The target is a two-component system response regulator from an Acidobacteriota bacterium, possibly a single domain of it.

Target sequence: MKILVVDDDPAMLIVAALALEKIGGHEVLQAQDGAEAIQCAKEKRPDAILMDMVMPDLDGPDVLEKLRAHEETGQIPVIFHTAKNSPSDVRSMLALGAKGVIGKPFDPLMLPGEIARILQS

Starting binder: DRKRTLKRLLKIAIEILLMILESMAEKDGDDDFEEIIEMFRRYKNEDEYEEAIKEVLRFLEKYPDPYTSSVIEFIEHVLDEVEREQ

The predicted pose of the binder on its target:
């Protein structure tokens, strides 16, 4: 698959990309902010987006809303990647239209399997 | 900047290894896991993070199953990213 990873922490992008590429065998695109994520989604048409909930300018919910507003990107499944993963937080993210939630810290060896399970549900 | 990113990579690697070591210690009653976890948590000098990680990787080599081998290989990839920036 082609997966867009969005996180304002460059080190997290590297770690997630290593896990998805080396363990999952995926093609990984990286974006460090919401504007970059939206543009990359329009241009590259990823199969899924793994996106941080908290970003300084355009946070995860804002990016999700903007993606849903365009026909080209409105169907791309979005998985939030967040330290805020209480049952209440998860319900809120699903209500926003996220396909699923993956907590931080994550096991990089399990990350590709967690994404696959979420996308199949 | 680059130096901050490299320190973040090492800190993320430490967090991953701690999570995995704690999981292994829970399943295995070997006191050596508790000792390595405690030693690893005592590192506070960022200049020593890389050596501390390597020490944990050498410890994990005593457990040659597919999961542990994959953990070692993954963390070695993270360390390679750190070395590329030096």
């Amino acid at each position: 698959m082609k997966i867009l990873v969005v996180d304002d922490d460059p080190a997290m992008l590297i770690v997630a990309a290593l896990a998805l590429e080396k363990i999952g065998g995926h093609e990984v695109l990286q974006a460090q902010d919401g504007a970059e994520a939206i543009q990359c989604a329009k241009e590259k048409r990823p199969d899924a987006i793994l996106m941080d909930m908290v970003m300084p300018d355009l946070d995860g919910p804002d990016v999700l809303e903007k993606l849903r507003a365009h026909e080209e990107t409105g169907q791309i499944p979005v998985i939030f990647h967040t330290a805020k993963n209480s049952p209440s937080d998860v319900r809120s993210m699903l209500a926003l239209g996220a396909k699923g939630v993956i907590g931080k810290p994550f096991d990089p060896l399990m990350l590709p399997g967690e994404i696959a399970r979420i996308l199949q549900s | 900047d680059r130096k901050r990113t490299l320190k973040r990579l090492l800190k993320i690697a430490i967090e991953i290894l701690l999570m995995i070591l704690e999981s292994m210690a829970e399943k295995d009653g070997d006191d050596d896991f508790e000792e390595i976890i405690e030693m690893f948590r005592r590192y506070k000098n960022e200049d020593e993070y890389e050596e501390a990680i390597k020490e944990v990787l050498r410890f994990l080599e005593k457990y040659p199953d597919p999961y542990t081998s994959s953990v070692i290989e993954f963390i070695e990839h993270v360390l390679d990213e750190v070395e590329r920036e030096q």

All structures and outcomes here are computed, and none has been confirmed by experiment.

Step 1. What does the swap I16F do in the binder's first helix?

Prediction: It outperforms the start in silico and becomes the working design. Ile16 rests on the target's loop residue Pro108, while Phe16 also reaches Asp107. A few contacts elsewhere fade, but aromatic rings stack well on proline, and broader coverage of this loop may explain the gain.

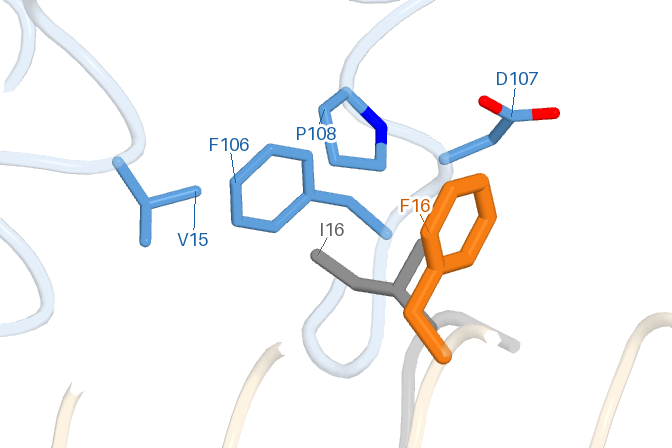
I16F near Val15, Phe106, Asp107 and Pro108, with the old side chain gray, the new one orange and target residues blue. In every panel, a dashed line is a polar contact in that particular model; the text follows the consensus of the predictions, so the two can differ.

Step 2. How does T5V, earlier in that helix, fare?

Prediction: It ties with the working design and is not kept. Threonine and valine have similar shapes, and both sit against the target's Pro10 and Ala11. The hydroxyl appears dispensable.

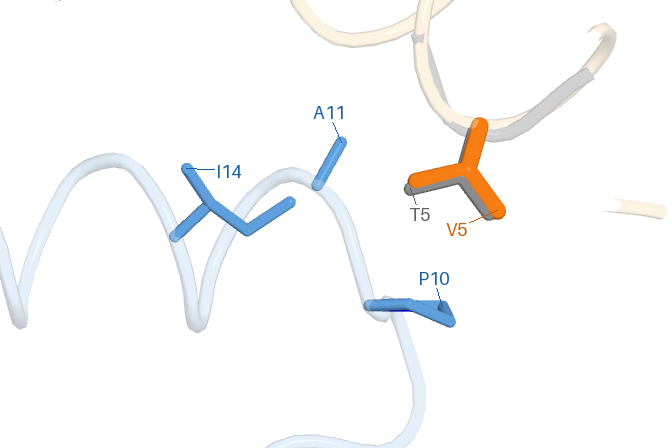
T5V beside the target's Pro10, Ala11 and Ile14.

Step 3. What follows from Y67H, V71S and E81S, all in the fourth helix?

Prediction: The variant is predicted to bind far worse and is dropped. Tyr67 hydrogen-bonds to the target's Asp107 and lies against Leu109 and Met110, whereas the shorter histidine only grazes that loop. Ser81 gives up Glu81's packing on the target's Ile14, and position 71 meets Leu109 only lightly either way. Losing the tyrosine is a plausible cause, but no swap is isolated.

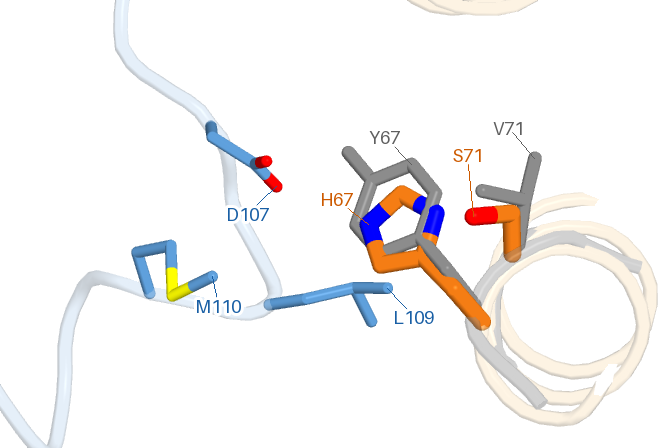
Y67H and V71S with the target's Asp107, Leu109 and Met110.

Step 4. What about M19R in the first helix?

Prediction: Binding is predicted to improve, and the swap joins the working design. Met19 has no lasting contact by this stage. Arg19 lies along the target's Pro105 and hydrogen-bonds to the backbone of Phe106. A long side chain with a donor at its tip seems well suited to a loop with accessible backbone.

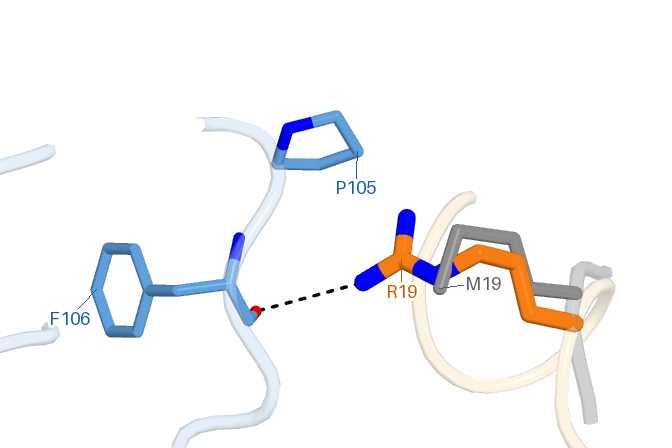
M19R beside the target's Pro105 and Phe106.

Step 5. What happens with T5I?

Prediction: The computed result is essentially level, so Thr5 stays. Isoleucine meets the same target residues, Pro10 and Ala11, and its extra bulk finds no new partner.

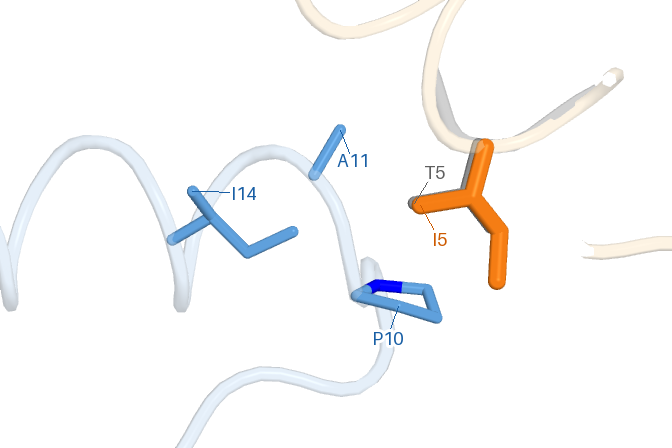
T5I with the target's Pro10, Ala11 and Ile14.

Step 6. How do T5I, F16A and E81L fare together?

Prediction: They underperform by a wide margin in silico and are discarded. The binder can no longer be placed reliably, so its new contacts are unknown. T5I alone is neutral, which points to the other swaps. Alanine removes the ring that covers the target's Asp107 and Pro108, and leucine replaces the glutamate lying on Ile14. Either or both could be responsible.

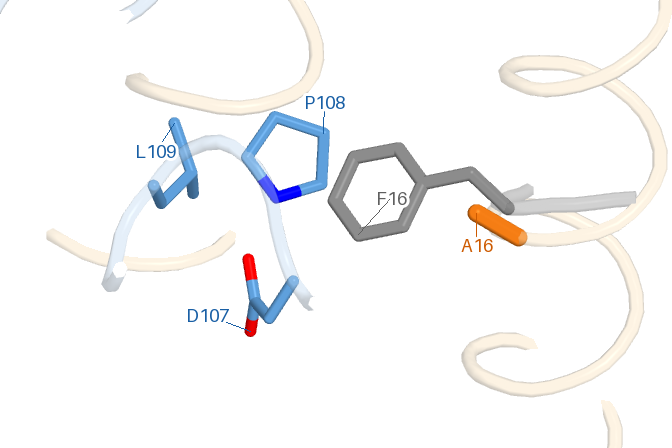
F16A overlaid on the working design's pose, near the target's Asp107, Pro108 and Leu109.

Step 7. What does L9T do in the first helix?

Prediction: Little changes in silico, and the working design stands. Leu9 touches the target's Ile14 and Val15, while the smaller threonine keeps only Ile14. The binder's Phe74 picks up Val15, perhaps compensating, and its Glu81 shifts from Ile14 to Leu18.

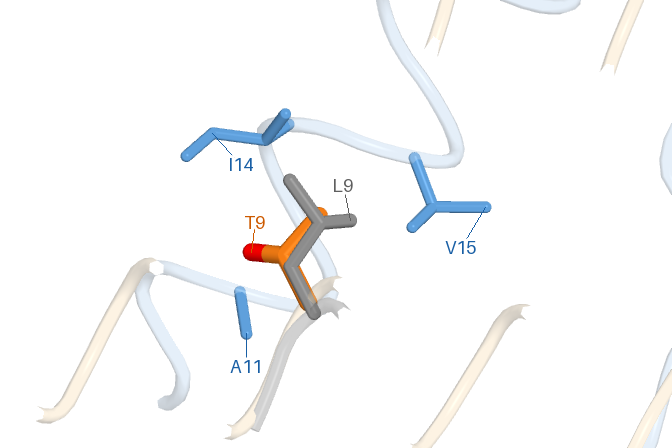
L9T facing the target's Ala11, Ile14 and Val15.

Step 8. What comes of combining R8I, V71R and F74Y?

Prediction: Much worse binding is predicted, with no dependable pose, and the swaps are set aside. Isoleucine cannot form Arg8's salt bridge with the target's Asp9. Arginine brings bulk and charge where Val71 meets Leu109. Tyrosine adds a hydroxyl to Phe74, which nestles among the target's nonpolar Leu18, Ala19, Ile23, Pro108 and Leu109. Any of these could hurt.

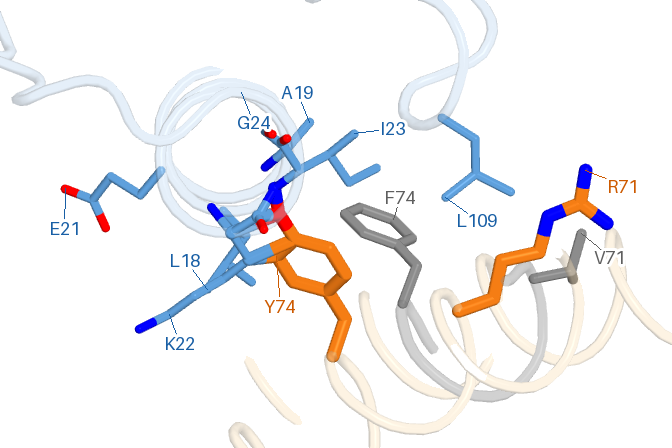
F74Y and V71R with target residues including Leu18, Ala19, Ile23 and Leu109.

Step 9. And Y67I, F74Y and E81K?

Prediction: This set falls far below the working design in silico and is not adopted. Its placement is too uncertain to read contacts from. Isoleucine cannot supply Tyr67's hydrogen bond to the target's Asp107, and lysine reverses the charge beside Ile14. Both variants containing F74Y fare poorly, which suggests that its nonpolar surroundings disfavor a hydroxyl, though that swap is never tested alone.

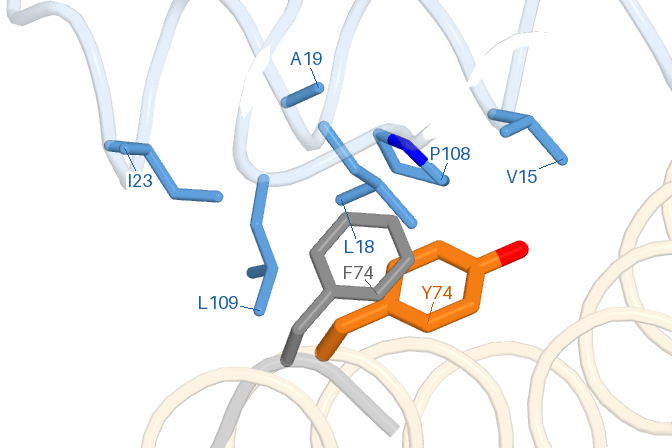
F74Y overlaid on the working design's pose, among the target's Val15, Leu18, Ala19, Ile23, Pro108 and Leu109.

Step 10. How does L9T fare when paired with V71A?

Prediction: The pair outperforms the working design in silico, and both swaps are carried forward. L9T alone is neutral, so the gain probably comes from V71A or from the combination. Both new side chains merely brush the target, Thr9 at Ala11, Ile14 and Val15, and Ala71 at Leu109. Meanwhile the binder's Tyr67 gains packing on Asp107 and its Phe74 on Val15, although its Phe16 loses Asp107. Less bulk may let the neighbors settle more comfortably.

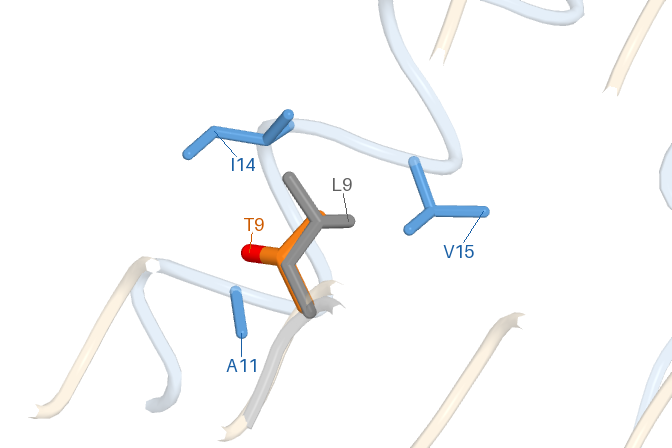
L9T near the target's Ala11, Ile14 and Val15.

Step 11. What does T5V do in this new background?

Prediction: It makes no appreciable difference in silico and is left out. Valine keeps threonine's contacts with the target's Pro10 and Ala11. The binder's Thr9 now rests on Ile14, to no evident benefit.

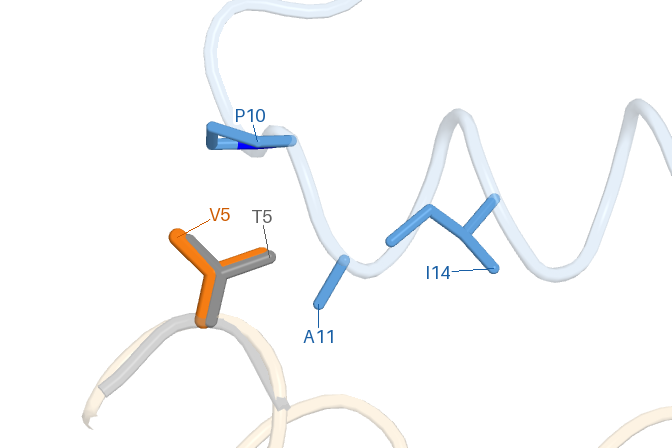
T5V next to the target's Pro10, Ala11 and Ile14.

Step 12. How about I12W in the first helix?

Prediction: Predicted binding is about the same, and Ile12 remains. Isoleucine covers the target's Ala11, Met12 and Val15. Tryptophan keeps Val15 and trades the others for Pro108, while the binder's Arg19 loses its hydrogen bond to Phe106. The gains and losses may cancel.

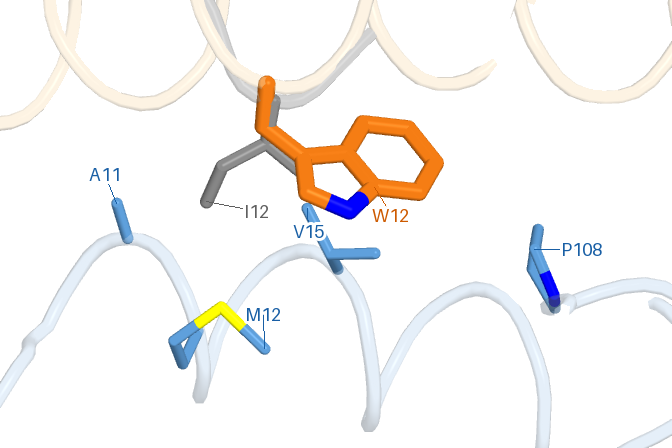
I12W with the target's Ala11, Met12, Val15 and Pro108.

Step 13. What results from R19H, S70T and A71N?

Prediction: The variant underperforms heavily in silico, leaving the working design in place. His19, shorter than arginine, keeps neither the contact with the target's Pro105 nor the bond to Phe106. Thr70 meets Leu109 as serine does, Asn71 now presses on it, and the binder's Tyr67 loses its packing on Asp107. Both the lost arginine and crowding at 71 are plausible causes.

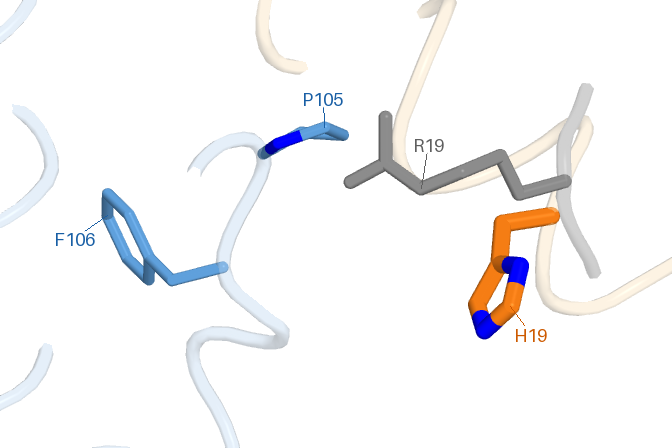
R19H beside the target's Pro105 and Phe106.

Step 14. What does A71L do on its own?

Prediction: It is predicted to bind far worse, so Ala71 stays. Leucine packs against the target's Leu109, which alanine only skims, and the binder's Thr9 and Phe16 gain contacts too. However, Arg19 loses the target's Pro105, Tyr67 its packing on Asp107, and Phe74 its contact with Val15. The larger side chain may act as a wedge, so a hydrophobic contact gained locally need not help the whole interface.

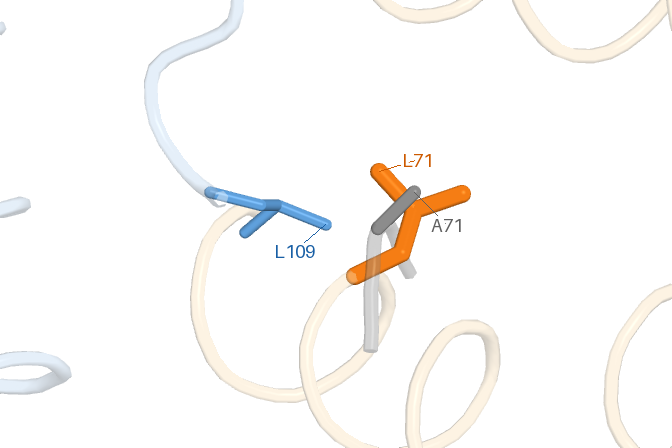
A71L facing the target's Leu109.

Step 15. How do I12Q and S70G fare?

Prediction: They underperform in silico and are not retained. Gln12 keeps the target's Met12 and Val15 but loses Ala11, and it brings a polar amide to a nonpolar patch. Gly70 has little of serine's contact with Leu109, and glycine tends to loosen helices. The two effects cannot be separated.

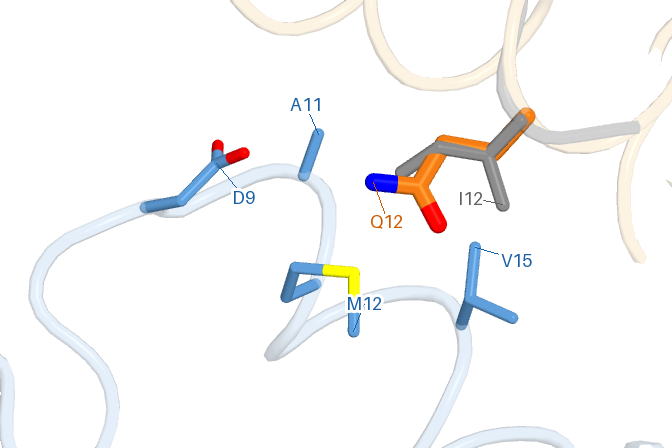
I12Q near the target's Asp9, Ala11, Met12 and Val15.

Step 16. What happens with S70P, H77I and E85R in the fourth helix?

Prediction: Together they are predicted to bind better, and all three are kept. Pro70 preserves the contact with the target's Leu109, though the binder's Phe74 loses its own. His77 touches only the target's Lys22, whereas Ile77 also covers Leu18. Glu85 has no consistent partner, but Arg85 reaches the target's Ile14. Fuller coverage of this hydrophobic helix face may explain the gain, but no single swap can be credited.

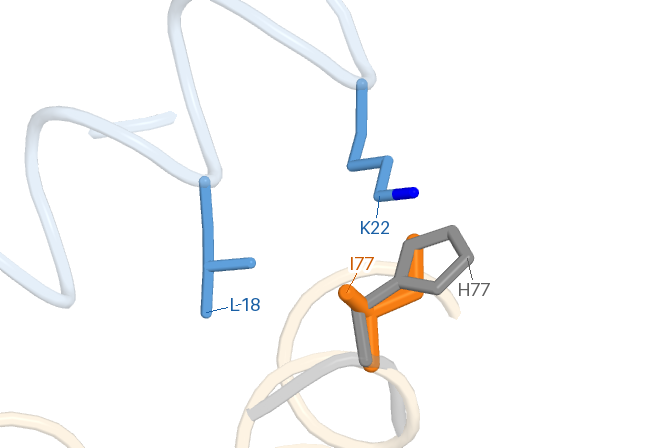
H77I beside the target's Leu18 and Lys22.

This working design is the best overall. It carries L9T, I16F, M19R, S70P, V71A, H77I and E85R, has a confidently modelled interface, and is predicted to bind far better than the start.

Final binder: DRKRTLKRTLKIAIEFLLRILESMAEKDGDDDFEEIIEMFRRYKNEDEYEEAIKEVLRFLEKYPDPYTSPAIEFIEIVLDEVERRQ

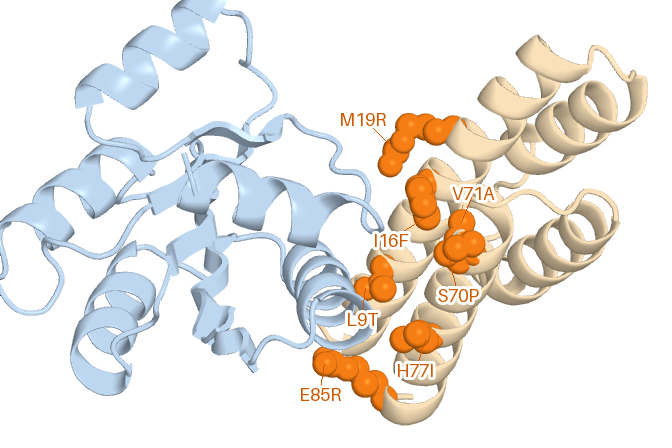
The final complex, with the target pale blue, the binder pale orange and side chains that differ from the start as orange spheres.

The predictions favor a binder that covers both the target's helical face from Pro10 to Ile23 and its loop from Pro105 to Leu109. On the helical face, they favor nonpolar packing from the binder's Ile12, Phe74 and Ile77, extended by Val78 and Glu81 on Leu18 and by Arg85 on Ile14. Arg8 pairs with the target's Asp9 alongside.

At the loop, they favor an aromatic ring at binder position 16 over Pro108, a long hydrogen-bond donor at 19 for the Phe106 backbone, and tyrosine at 67 for Asp107. Beside the target's Leu109, Pro70 is accommodated and a small alanine does best at 71. Positions 5, 9 and 12 tolerate the uncharged replacements tried singly.

The clearest thing to avoid is bulk at 71. Evidence from combined swaps also cautions against shrinking 16 or 19, replacing Arg8, Tyr67 or Glu81, adding polarity at 12 or 74, and placing glycine at 70.